Client: The target is TipAS antibiotic-recognition domain-containing protein, from Mycobacteriaceae.
Target: MLRLLRDGVAADDPETFAVLDDDLALQRKLWSPDKASYIALAEALQEPSDLRSHYDAQDPRLAGYLREAMLAYANTRMQ
Starting antibody, heavy chain (HC) then light chain (LC), each numbered straight through: VH: EVQLVESGGGLVQPGGSLRLSCAASGFSIEFLFMHWVRQAPGKGLEWVAVIYPVDGKTAYADSVKGRFTISADTSKNTAYLQMNSLRAEDTAVYYCARNNFGFPGTLGYWGQGTLVTVSS VL: DIQMTQSPSSLSASVGDRVTITCRASQDIDYYLAWYQQKPGKAPKLLIYSASTLQSGVPSRFSGSGSGTDFTLTISSLQPEDFATYYCQQGDEYPLTFGQGTKVEIK

Backbone model:
Amino acid sequence: MLRLLRDGVAADDPETFAVLDDDLALQRKLWSPDKASYIALAEALQEPSDLRSHYDAQDPRLAGYLREAMLAYANTRMQ
Amino acid sequence: EVQLVESGGGLVQPGGSLRLSCAASGFSIEFLFMHWVRQAPGKGLEWVAVIYPVDGKTAYADSVKGRFTISADTSKNTAYLQMNSLRAEDTAVYYCARNNFGFPGTLGYWGQGTLVTVSS
Amino acid sequence: DIQMTQSPSSLSASVGDRVTITCRASQDIDYYLAWYQQKPGKAPKLLIYSASTLQSGVPSRFSGSGSGTDFTLTISSLQPEDFATYYCQQGDEYPLTFGQGTKVEIK
Repeated sequence: MLRLLRDGVAADDPETFAVLDDDLALQRKLWSPDKASYIALAEALQEPSDLRSHYDAQDPRLAGYLREAMLAYANTRMQ
Repeated sequence: EVQLVESGGGLVQPGGSLRLSCAASGFSIEFLFMHWVRQAPGKGLEWVAVIYPVDGKTAYADSVKGRFTISADTSKNTAYLQMNSLRAEDTAVYYCARNNFGFPGTLGYWGQGTLVTVSS
Repeated sequence: DIQMTQSPSSLSASVGDRVTITCRASQDIDYYLAWYQQKPGKAPKLLIYSASTLQSGVPSRFSGSGSGTDFTLTISSLQPEDFATYYCQQGDEYPLTFGQGTKVEIK
């Protein structure tokens, strides 16, 4: 996801969706979110947390970019 | 400050029932994976169950399936473990734990534990 | 279920020693590996998650490495407060499973 951000790829681009598909496939062993839960996670990411700090350490724009990508993904690919 | 406080442990006969509570403070449990982990006296750690309160999805260790039920009440910010058909091998300290946000299998925060003793 | 095997089961060491504990998973768990410290009568405390990420508030003398099936916890210079039992745990799939523990004792 960081590379896509730095390359200027739009958050709703098929490339960001491919990364999110891979992330969901890995997470499905422990959690398979519905649309509402995935949107709620994207919004919760904006608050102070260990996960937020993980993304902020890579690039301060990454958490916001990921939110926009997750919202677009949920609205187009999830029920 | 993140805190988890277990309660409800005690002495119970085989075949009995007990309900454990995990009261959370300093955070909302809604978007966190709430786990129970137990430790028999002098033994290692055994994962028991998990709930994700926002969608109510659960998973259980095979040793407790059909006997234990994990639940959550987000309005009370509390997770529960209903333990039925208790056996001697269920004797353990039961810990409540929550994940690091975004890392569902990582148990970043733990309560102090509550002792359950199953004995005649 | 994924079995987690720690080595050694116990060790004796002196303050200042470099301590290494290994953990092997029965199948590939990618980097979904955590390390915990537990002292008698206390709850476990998370040290390392995602194989190598240090939990907030944990001293930098603790480090983790590995991926796939083989993982290592290293304490670069053992301190008096580090005498405890250490557990690895896989977070790749349910049921979550722990290693049997490694007791680190004063020499």

Consultant: Every structure and every verdict on binding below comes from computation; nothing has been measured at the bench.

Client: The first round makes three substitutions: HC Y52->F, V54->L and G102->L. What happens?

Consultant: HC Y52 lies against target W31, V54 only grazes S37, and G102 just brushes L51. The new version ranks better and becomes the working design. HC F52 keeps W31, L54 now covers S37 and A40, and L102 lightly touches Q27 and Y55. The larger greasy side chain at 54 probably helps, though the three changes can't be separated.

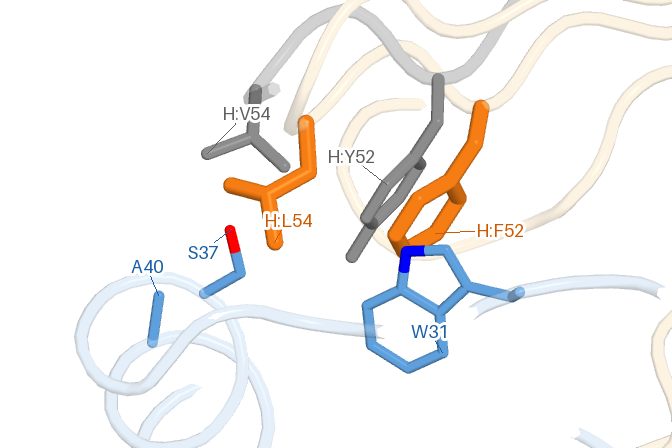
HC V54->L and Y52->F beside target W31, S37 and A40, with old side chains gray, new ones orange and target residues blue. Only one of the repeated predictions is pictured each time, with dashes for its possible hydrogen bonds; the text counts only contacts that most of the models share.

Client: Next, HC L54->T together with LC D92->I?

Consultant: HC L54 rests on target S37 and A40, while LC D92 forms a salt bridge with K29. With both replaced, predicted affinity falls, so neither is kept. HC T54 has only a slight touch on S37, and LC I92 has only loose contact with L26, K29 and L30. A likely reason is that isoleucine carries no charge to pair with the lysine, but the threonine may share the blame.

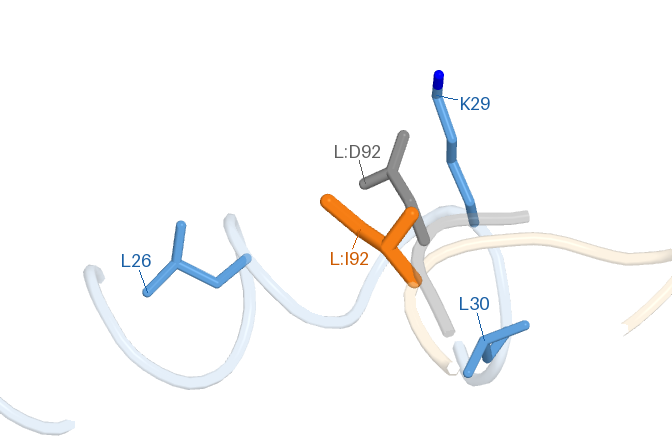
LC D92->I near target L26, K29 and L30.

Client: And the neighbouring light-chain pair, LC E93->G and Y94->R?

Consultant: In the working design LC E93 pairs its charge with target K29, and Y94 sits on L30. This version ranks worse and is dropped. LC R94 still covers L30, but G93 has no side chain and merely skims K29. Losing a negative charge beside that lysine is the plausible cost, with the arginine's part unresolved.

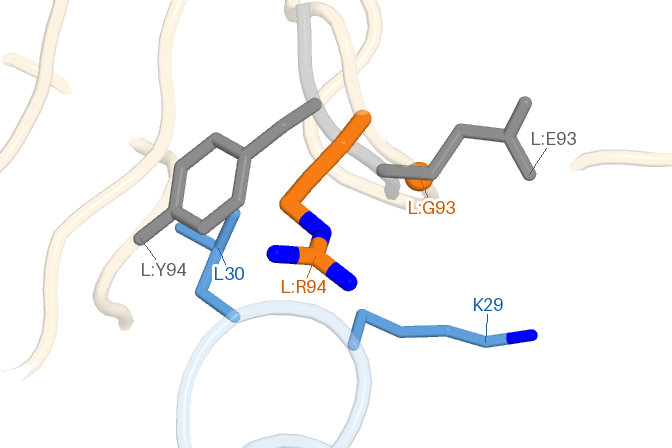
LC Y94->R and E93->G beside target K29 and L30.

Client: Now two heavy-chain positions: HC L32->F and F103->K. Do the old residues do anything?

Consultant: Neither has a lasting contact with the target. The modified antibody is predicted to bind more tightly, and both substitutions carry forward. HC K103 forms a salt bridge with target D23, and F32 comes lightly against L51. Opposite charges meeting at D23 may account for much of the gain, but this round doesn't isolate it.

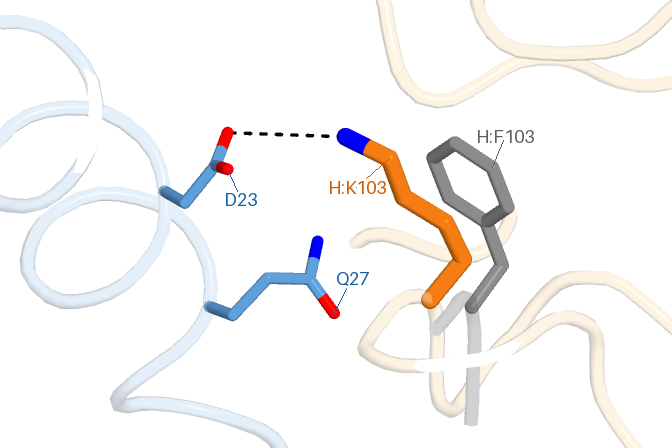
HC F103->K near target D23 and Q27.

Client: What about HC F52->Y, returning to the starting residue, along with HC L54->M?

Consultant: HC F52 now touches target W31 and L41, and L54 touches S37, A40 and L41. Predicted affinity falls sharply, and the working design stands. HC M54 holds all three of its neighbours, while Y52 keeps W31 but loses L41. Tyrosine's polar hydroxyl may suit this greasy spot less well, yet the contacts don't explain so large a drop.

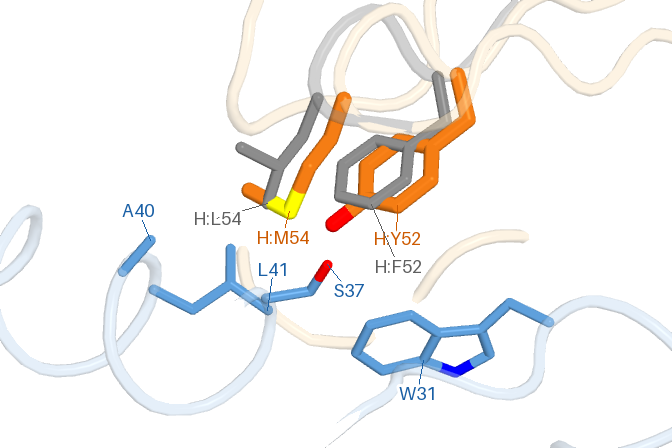
HC L54->M and F52->Y around target W31, S37, A40 and L41.

Client: The next round spans both chains: HC L54->Y, LC Y31->K and LC Y94->V.

Consultant: HC L54 spans target S37, A40 and L41; LC Y31 lies on L26 and Y94 on L30. The trio ranks worse and isn't adopted. HC Y54 loses L41, and LC V94 stays on L30. LC K31 leaves L26 for a salt bridge with D22, but the one between HC R98 and target D50 disappears. The new charge pair evidently doesn't make up for the other changes, whichever matters most.

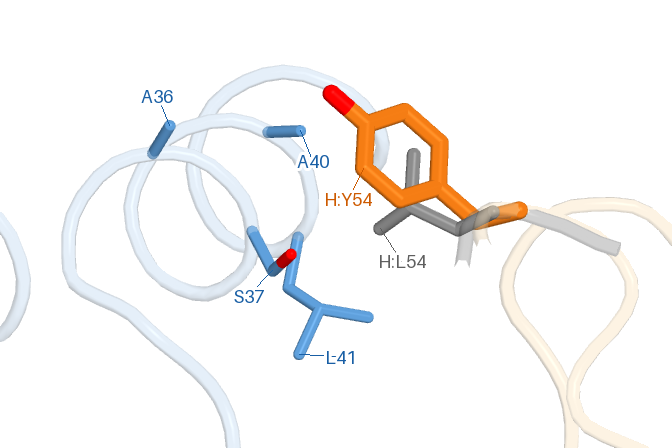
HC L54->Y beside target A36, S37, A40 and L41.

Client: A single substitution this time, HC F31->L. Is one greasy residue as good as another there?

Consultant: HC F31 touches target A40, L41 and A44. With leucine, the design is predicted to bind more weakly, so phenylalanine stays. HC L31 keeps only A44, and the salt bridge between HC K103 and target D23 is lost too. Since nothing else changes, the fall belongs to this substitution; the smaller, non-aromatic side chain probably covers too little.

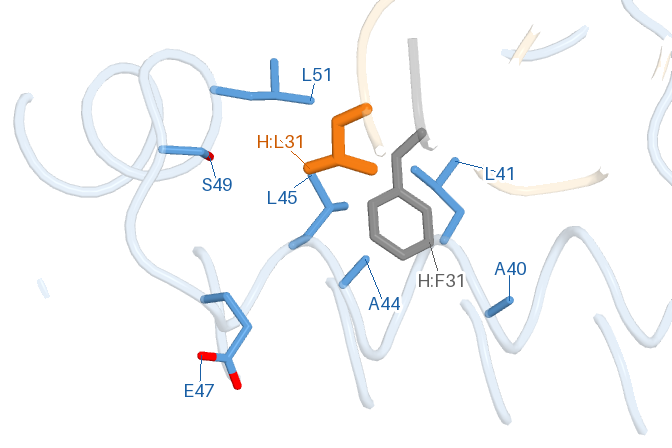
HC F31->L with target A40, L41, A44, L45, E47, S49 and L51.

Client: Then HC F31->H, L102->Y and G105->K, all at once?

Consultant: HC F31 has the contacts just described, L102 reaches target W31 and M70, and G105 skims Q27 and L30. Predicted affinity drops by a wide margin, and all three are rejected. The model can't place this version reliably, so its new contacts shouldn't be read. Polar histidine among alanines and a leucine is a reasonable suspect, but not a proven one.

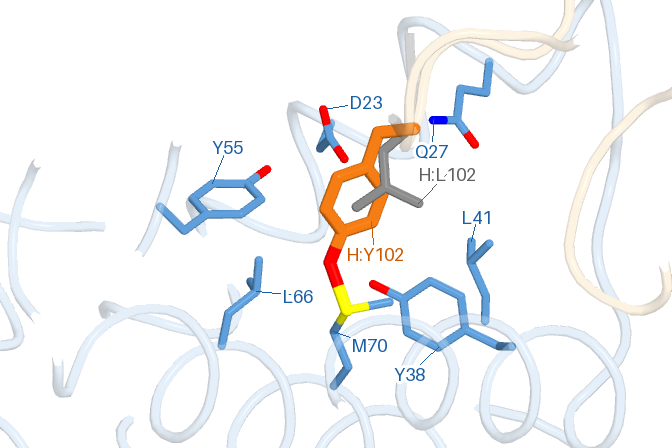
HC L102->Y in a region with target D23, Q27, Y38, L41, Y55, L66 and M70.

Client: What if HC F101->L is made alone?

Consultant: HC F101 sits among target L41, L45, L51 and Y55. The leucine version ranks better and becomes the working design. HC L101 touches only L51 and H54, though neighbouring L102 now reaches L51. Fewer contacts with a better ranking is a puzzle the contact list doesn't solve.

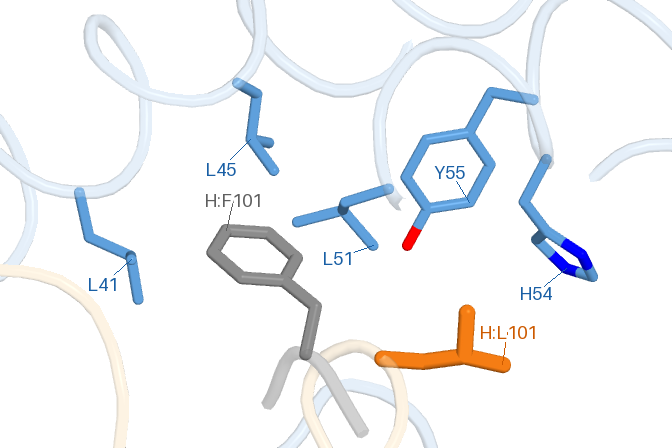
HC F101->L near target L41, L45, L51, H54 and Y55.

Client: Now that same position goes back, HC L101->F, with LC Y32->M added.

Consultant: HC L101 rests on target L51 and H54; LC Y32 has no lasting contact. Predicted affinity rises again, and both substitutions are kept. HC F101 recovers L41, L45, L51 and Y55, while LC M32 settles on Q27. Compared with the working design before the leucine, the only net change is LC Y32->M, so the methionine earns credit in that setting. Its flexible, greasy side chain plausibly makes use of a position that was idle.

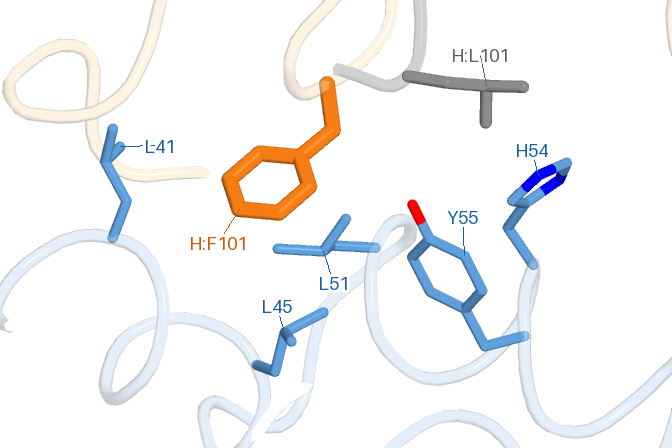
HC L101->F with target L41, L45, L51, H54 and Y55.

Client: Does charge work at position 54? The round is HC L54->R, HC Y109->F and LC D30->E.

Consultant: HC L54 covers target S37, A40 and L41, HC Y109 grazes D50, and LC D30 lies on L26. The result ranks worse, leaving the working design unchanged. HC R54 loses L41, whereas HC F109 and LC E30 keep their old neighbours. A charged side chain is probably a poor match for A40 and L41, although three changes are in play.

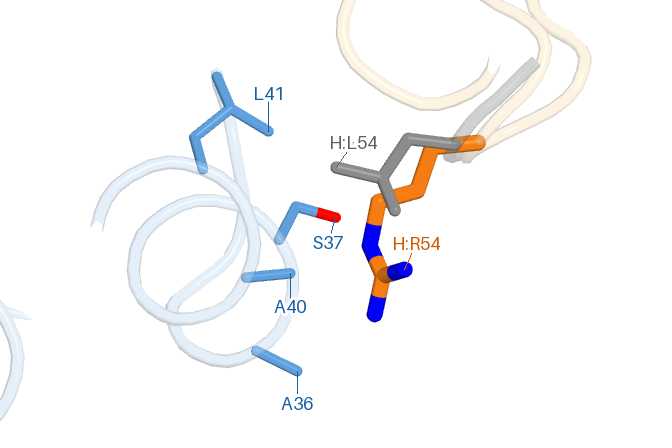
HC L54->R beside target A36, S37, A40 and L41.

Client: HC F32->L, K103->L and G108->A come next.

Consultant: HC F32 lightly meets target L51, K103 holds its salt bridge with D23, and G108 touches nothing steadily. This combination is predicted to bind far more weakly and is discarded. None of the three new residues makes a lasting contact. Leucine cannot pair with D23's charge, which likely contributes, but the round can't divide the loss.

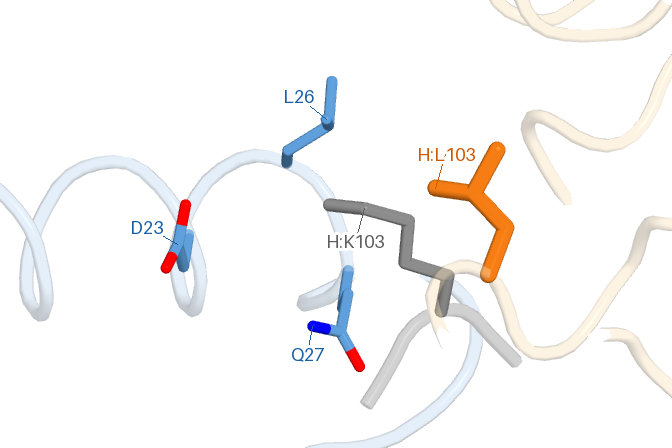
HC K103->L near target D23, L26 and Q27.

Client: And HC F101->Y with LC L96->D?

Consultant: HC F101 touches target L41, L45, L51 and Y55, and LC L96 sits on L30. Together the substitutions rank far worse; both are refused. HC Y101 is left with L51 and H54, and LC D96 loses its hold on L30. Placing an acid where a greasy residue met a leucine is a likely fault, with tyrosine's share unknown.

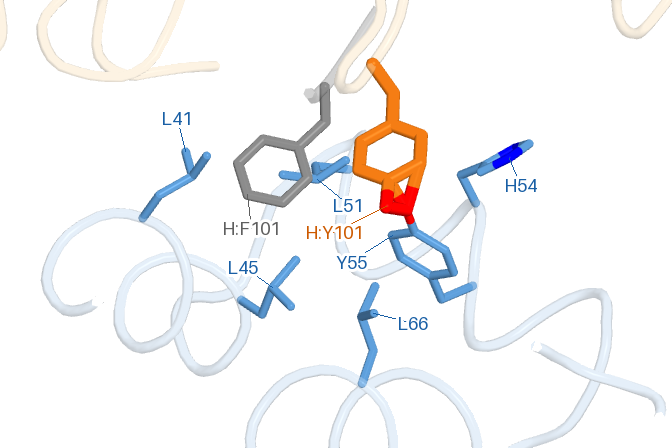
HC F101->Y around target L41, L45, L51, H54, Y55 and L66.

Client: Perhaps a larger aromatic: HC F31->W, with HC P104->G and LC Q27->R?

Consultant: HC F31 meets target A40, L41 and A44; HC P104 meets Q27, L30 and W31; LC Q27 skims K29. Predicted affinity plunges, so the working design remains. HC W31 loses L41, and G104 has only a faint touch on L30. LC R27 brings a positive charge close to the target's positive K29, a probable penalty, but not one that can be singled out.

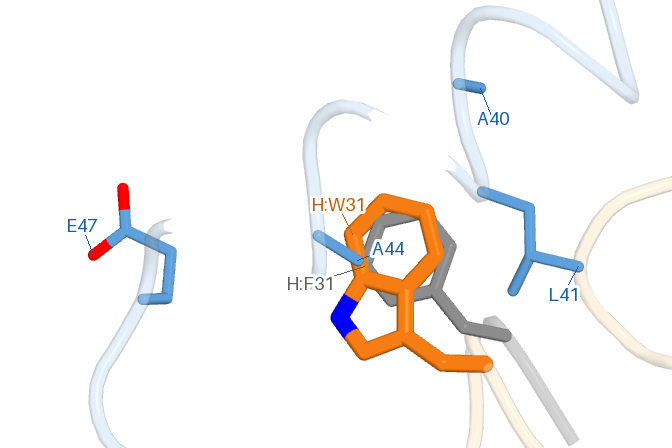
HC F31->W beside target A40, L41, A44 and E47.

Client: Three more on the heavy chain: HC D55->A, N100->V and T106->L.

Consultant: HC D55 barely reaches target S37, and N100 and T106 have no steady contact. This version is predicted to bind more tightly, and all three substitutions join the working design. HC A55 now lies against W31, while V100 and L106 still touch nothing lasting. Swapping a charged residue for a small nonpolar one probably suits the tryptophan, though the other two may also contribute.

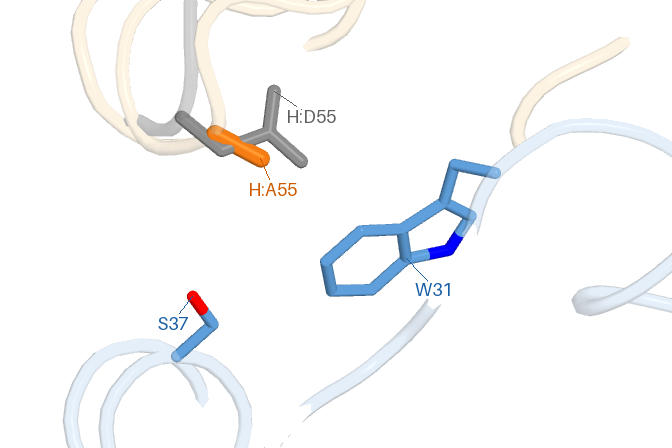
HC D55->A near target W31 and S37.

Client: Two glycines are next: HC G105->E and LC G91->A.

Consultant: Both glycines lightly touch target L30. Filling them in ranks far worse, and they are restored. Neither new residue keeps a steady contact, and nearby HC P104 loses L30 as well. Added bulk may disturb a close fit, but which glycine matters more is unclear.

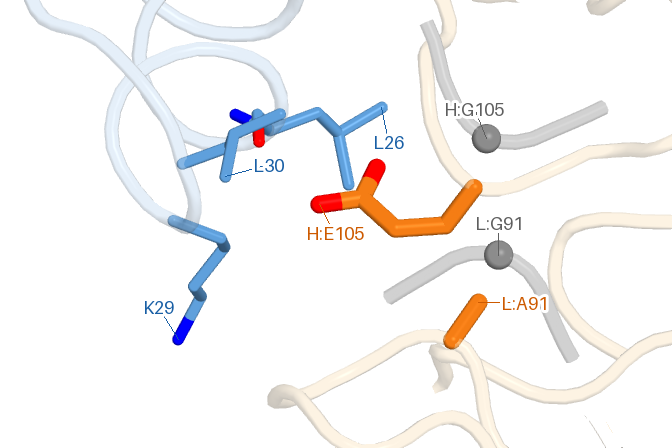
HC G105->E and LC G91->A near target L26, K29 and L30.

Client: What about HC A55->L, HC F101->M and LC Y31->H?

Consultant: HC A55 rests on target W31, HC F101 on L41, L45 and L51, and LC Y31 on L26. The trio is predicted to bind much more weakly and goes no further. Its modelled position is too uncertain to interpret, so the contacts offer no explanation.

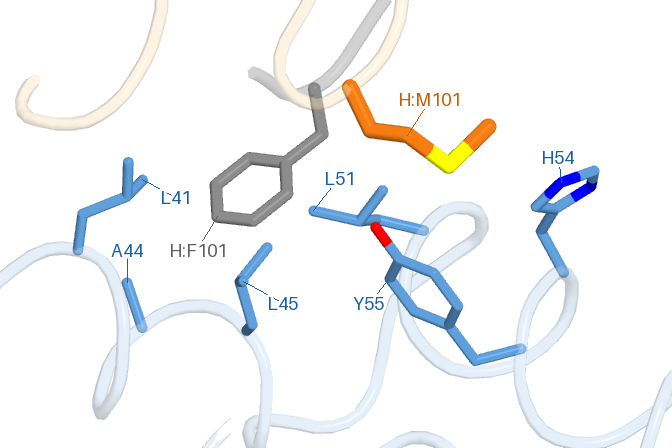
HC F101->M with target L41, A44, L45, L51, H54 and Y55.

Client: And HC F52->Q, HC P104->F and LC D92->L?

Consultant: HC F52 touches target W31 and L41, HC P104 touches Q27 and L30, and LC D92 has its salt bridge with K29. Predicted affinity falls, and none is accepted. HC F104 gains W31 and a backbone hydrogen bond to Q27, but HC Q52 loses L41 and LC L92 moves to L26. Giving up the charge pair with K29 likely outweighs the phenylalanine's extra contacts.

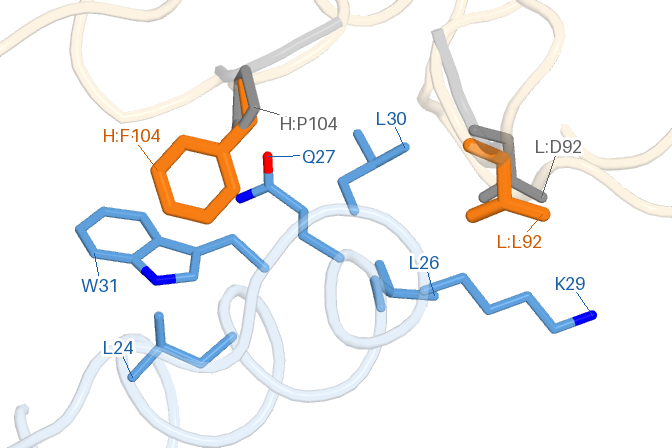
HC P104->F and LC D92->L around target L24, L26, Q27, K29, L30 and W31.

Client: Which design finishes on top?

Consultant: The one with HC A55, V100 and L106, which also carries HC F32, F52, L54, L102 and K103 and LC M32. It ranks far better than the start.
Final design, HC then LC: VH: EVQLVESGGGLVQPGGSLRLSCAASGFSIEFFFMHWVRQAPGKGLEWVAVIFPLAGKTAYADSVKGRFTISADTSKNTAYLQMNSLRAEDTAVYYCARNVFLKPGLLGYWGQGTLVTVSS VL: DIQMTQSPSSLSASVGDRVTITCRASQDIDYMLAWYQQKPGKAPKLLIYSASTLQSGVPSRFSGSGSGTDFTLTISSLQPEDFATYYCQQGDEYPLTFGQGTKVEIK

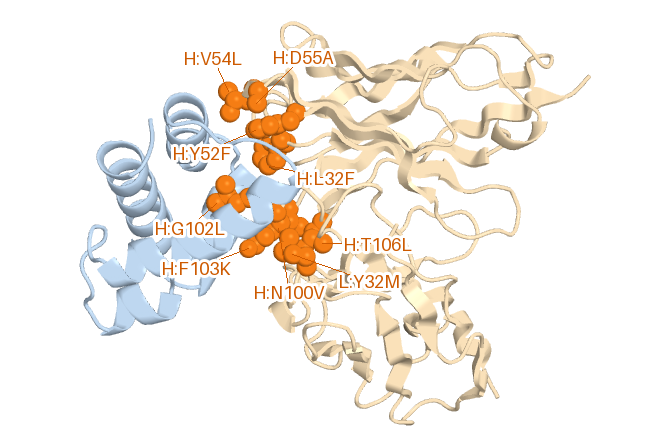
The whole final complex, target pale blue and binder pale orange, with side chains that differ from the start as orange spheres.

Client: So what does this target want from a binder?

Consultant: The predictions favor a greasy heavy-chain surface framed by well-placed charges. HC 31 wants phenylalanine against target A40 and A44: leucine alone ranks worse, and the rounds with histidine or tryptophan do too. HC 54 favors leucine over S37, A40 and L41; every round replacing it with threonine, methionine, tyrosine or arginine loses ground, always with other changes present. HC 52 favors phenylalanine by W31 and L41, and HC 55 a small nonpolar alanine, both judged from combined rounds.

HC 101 needs a greasy residue near L51, but leucine and phenylalanine each appear in improved designs, so the choice seems to depend on its surroundings.

For charge, the predictions favor a positive HC 103 facing D23 and a negative LC 92 facing K29, with LC E93 possibly helping. LC 32 favors methionine. Avoid adding positive charge near K29, an acid at LC 96 by L30, or side chains at HC G105 and LC G91. Those warnings come from grouped substitutions, so they are leads to test singly, not settled rules.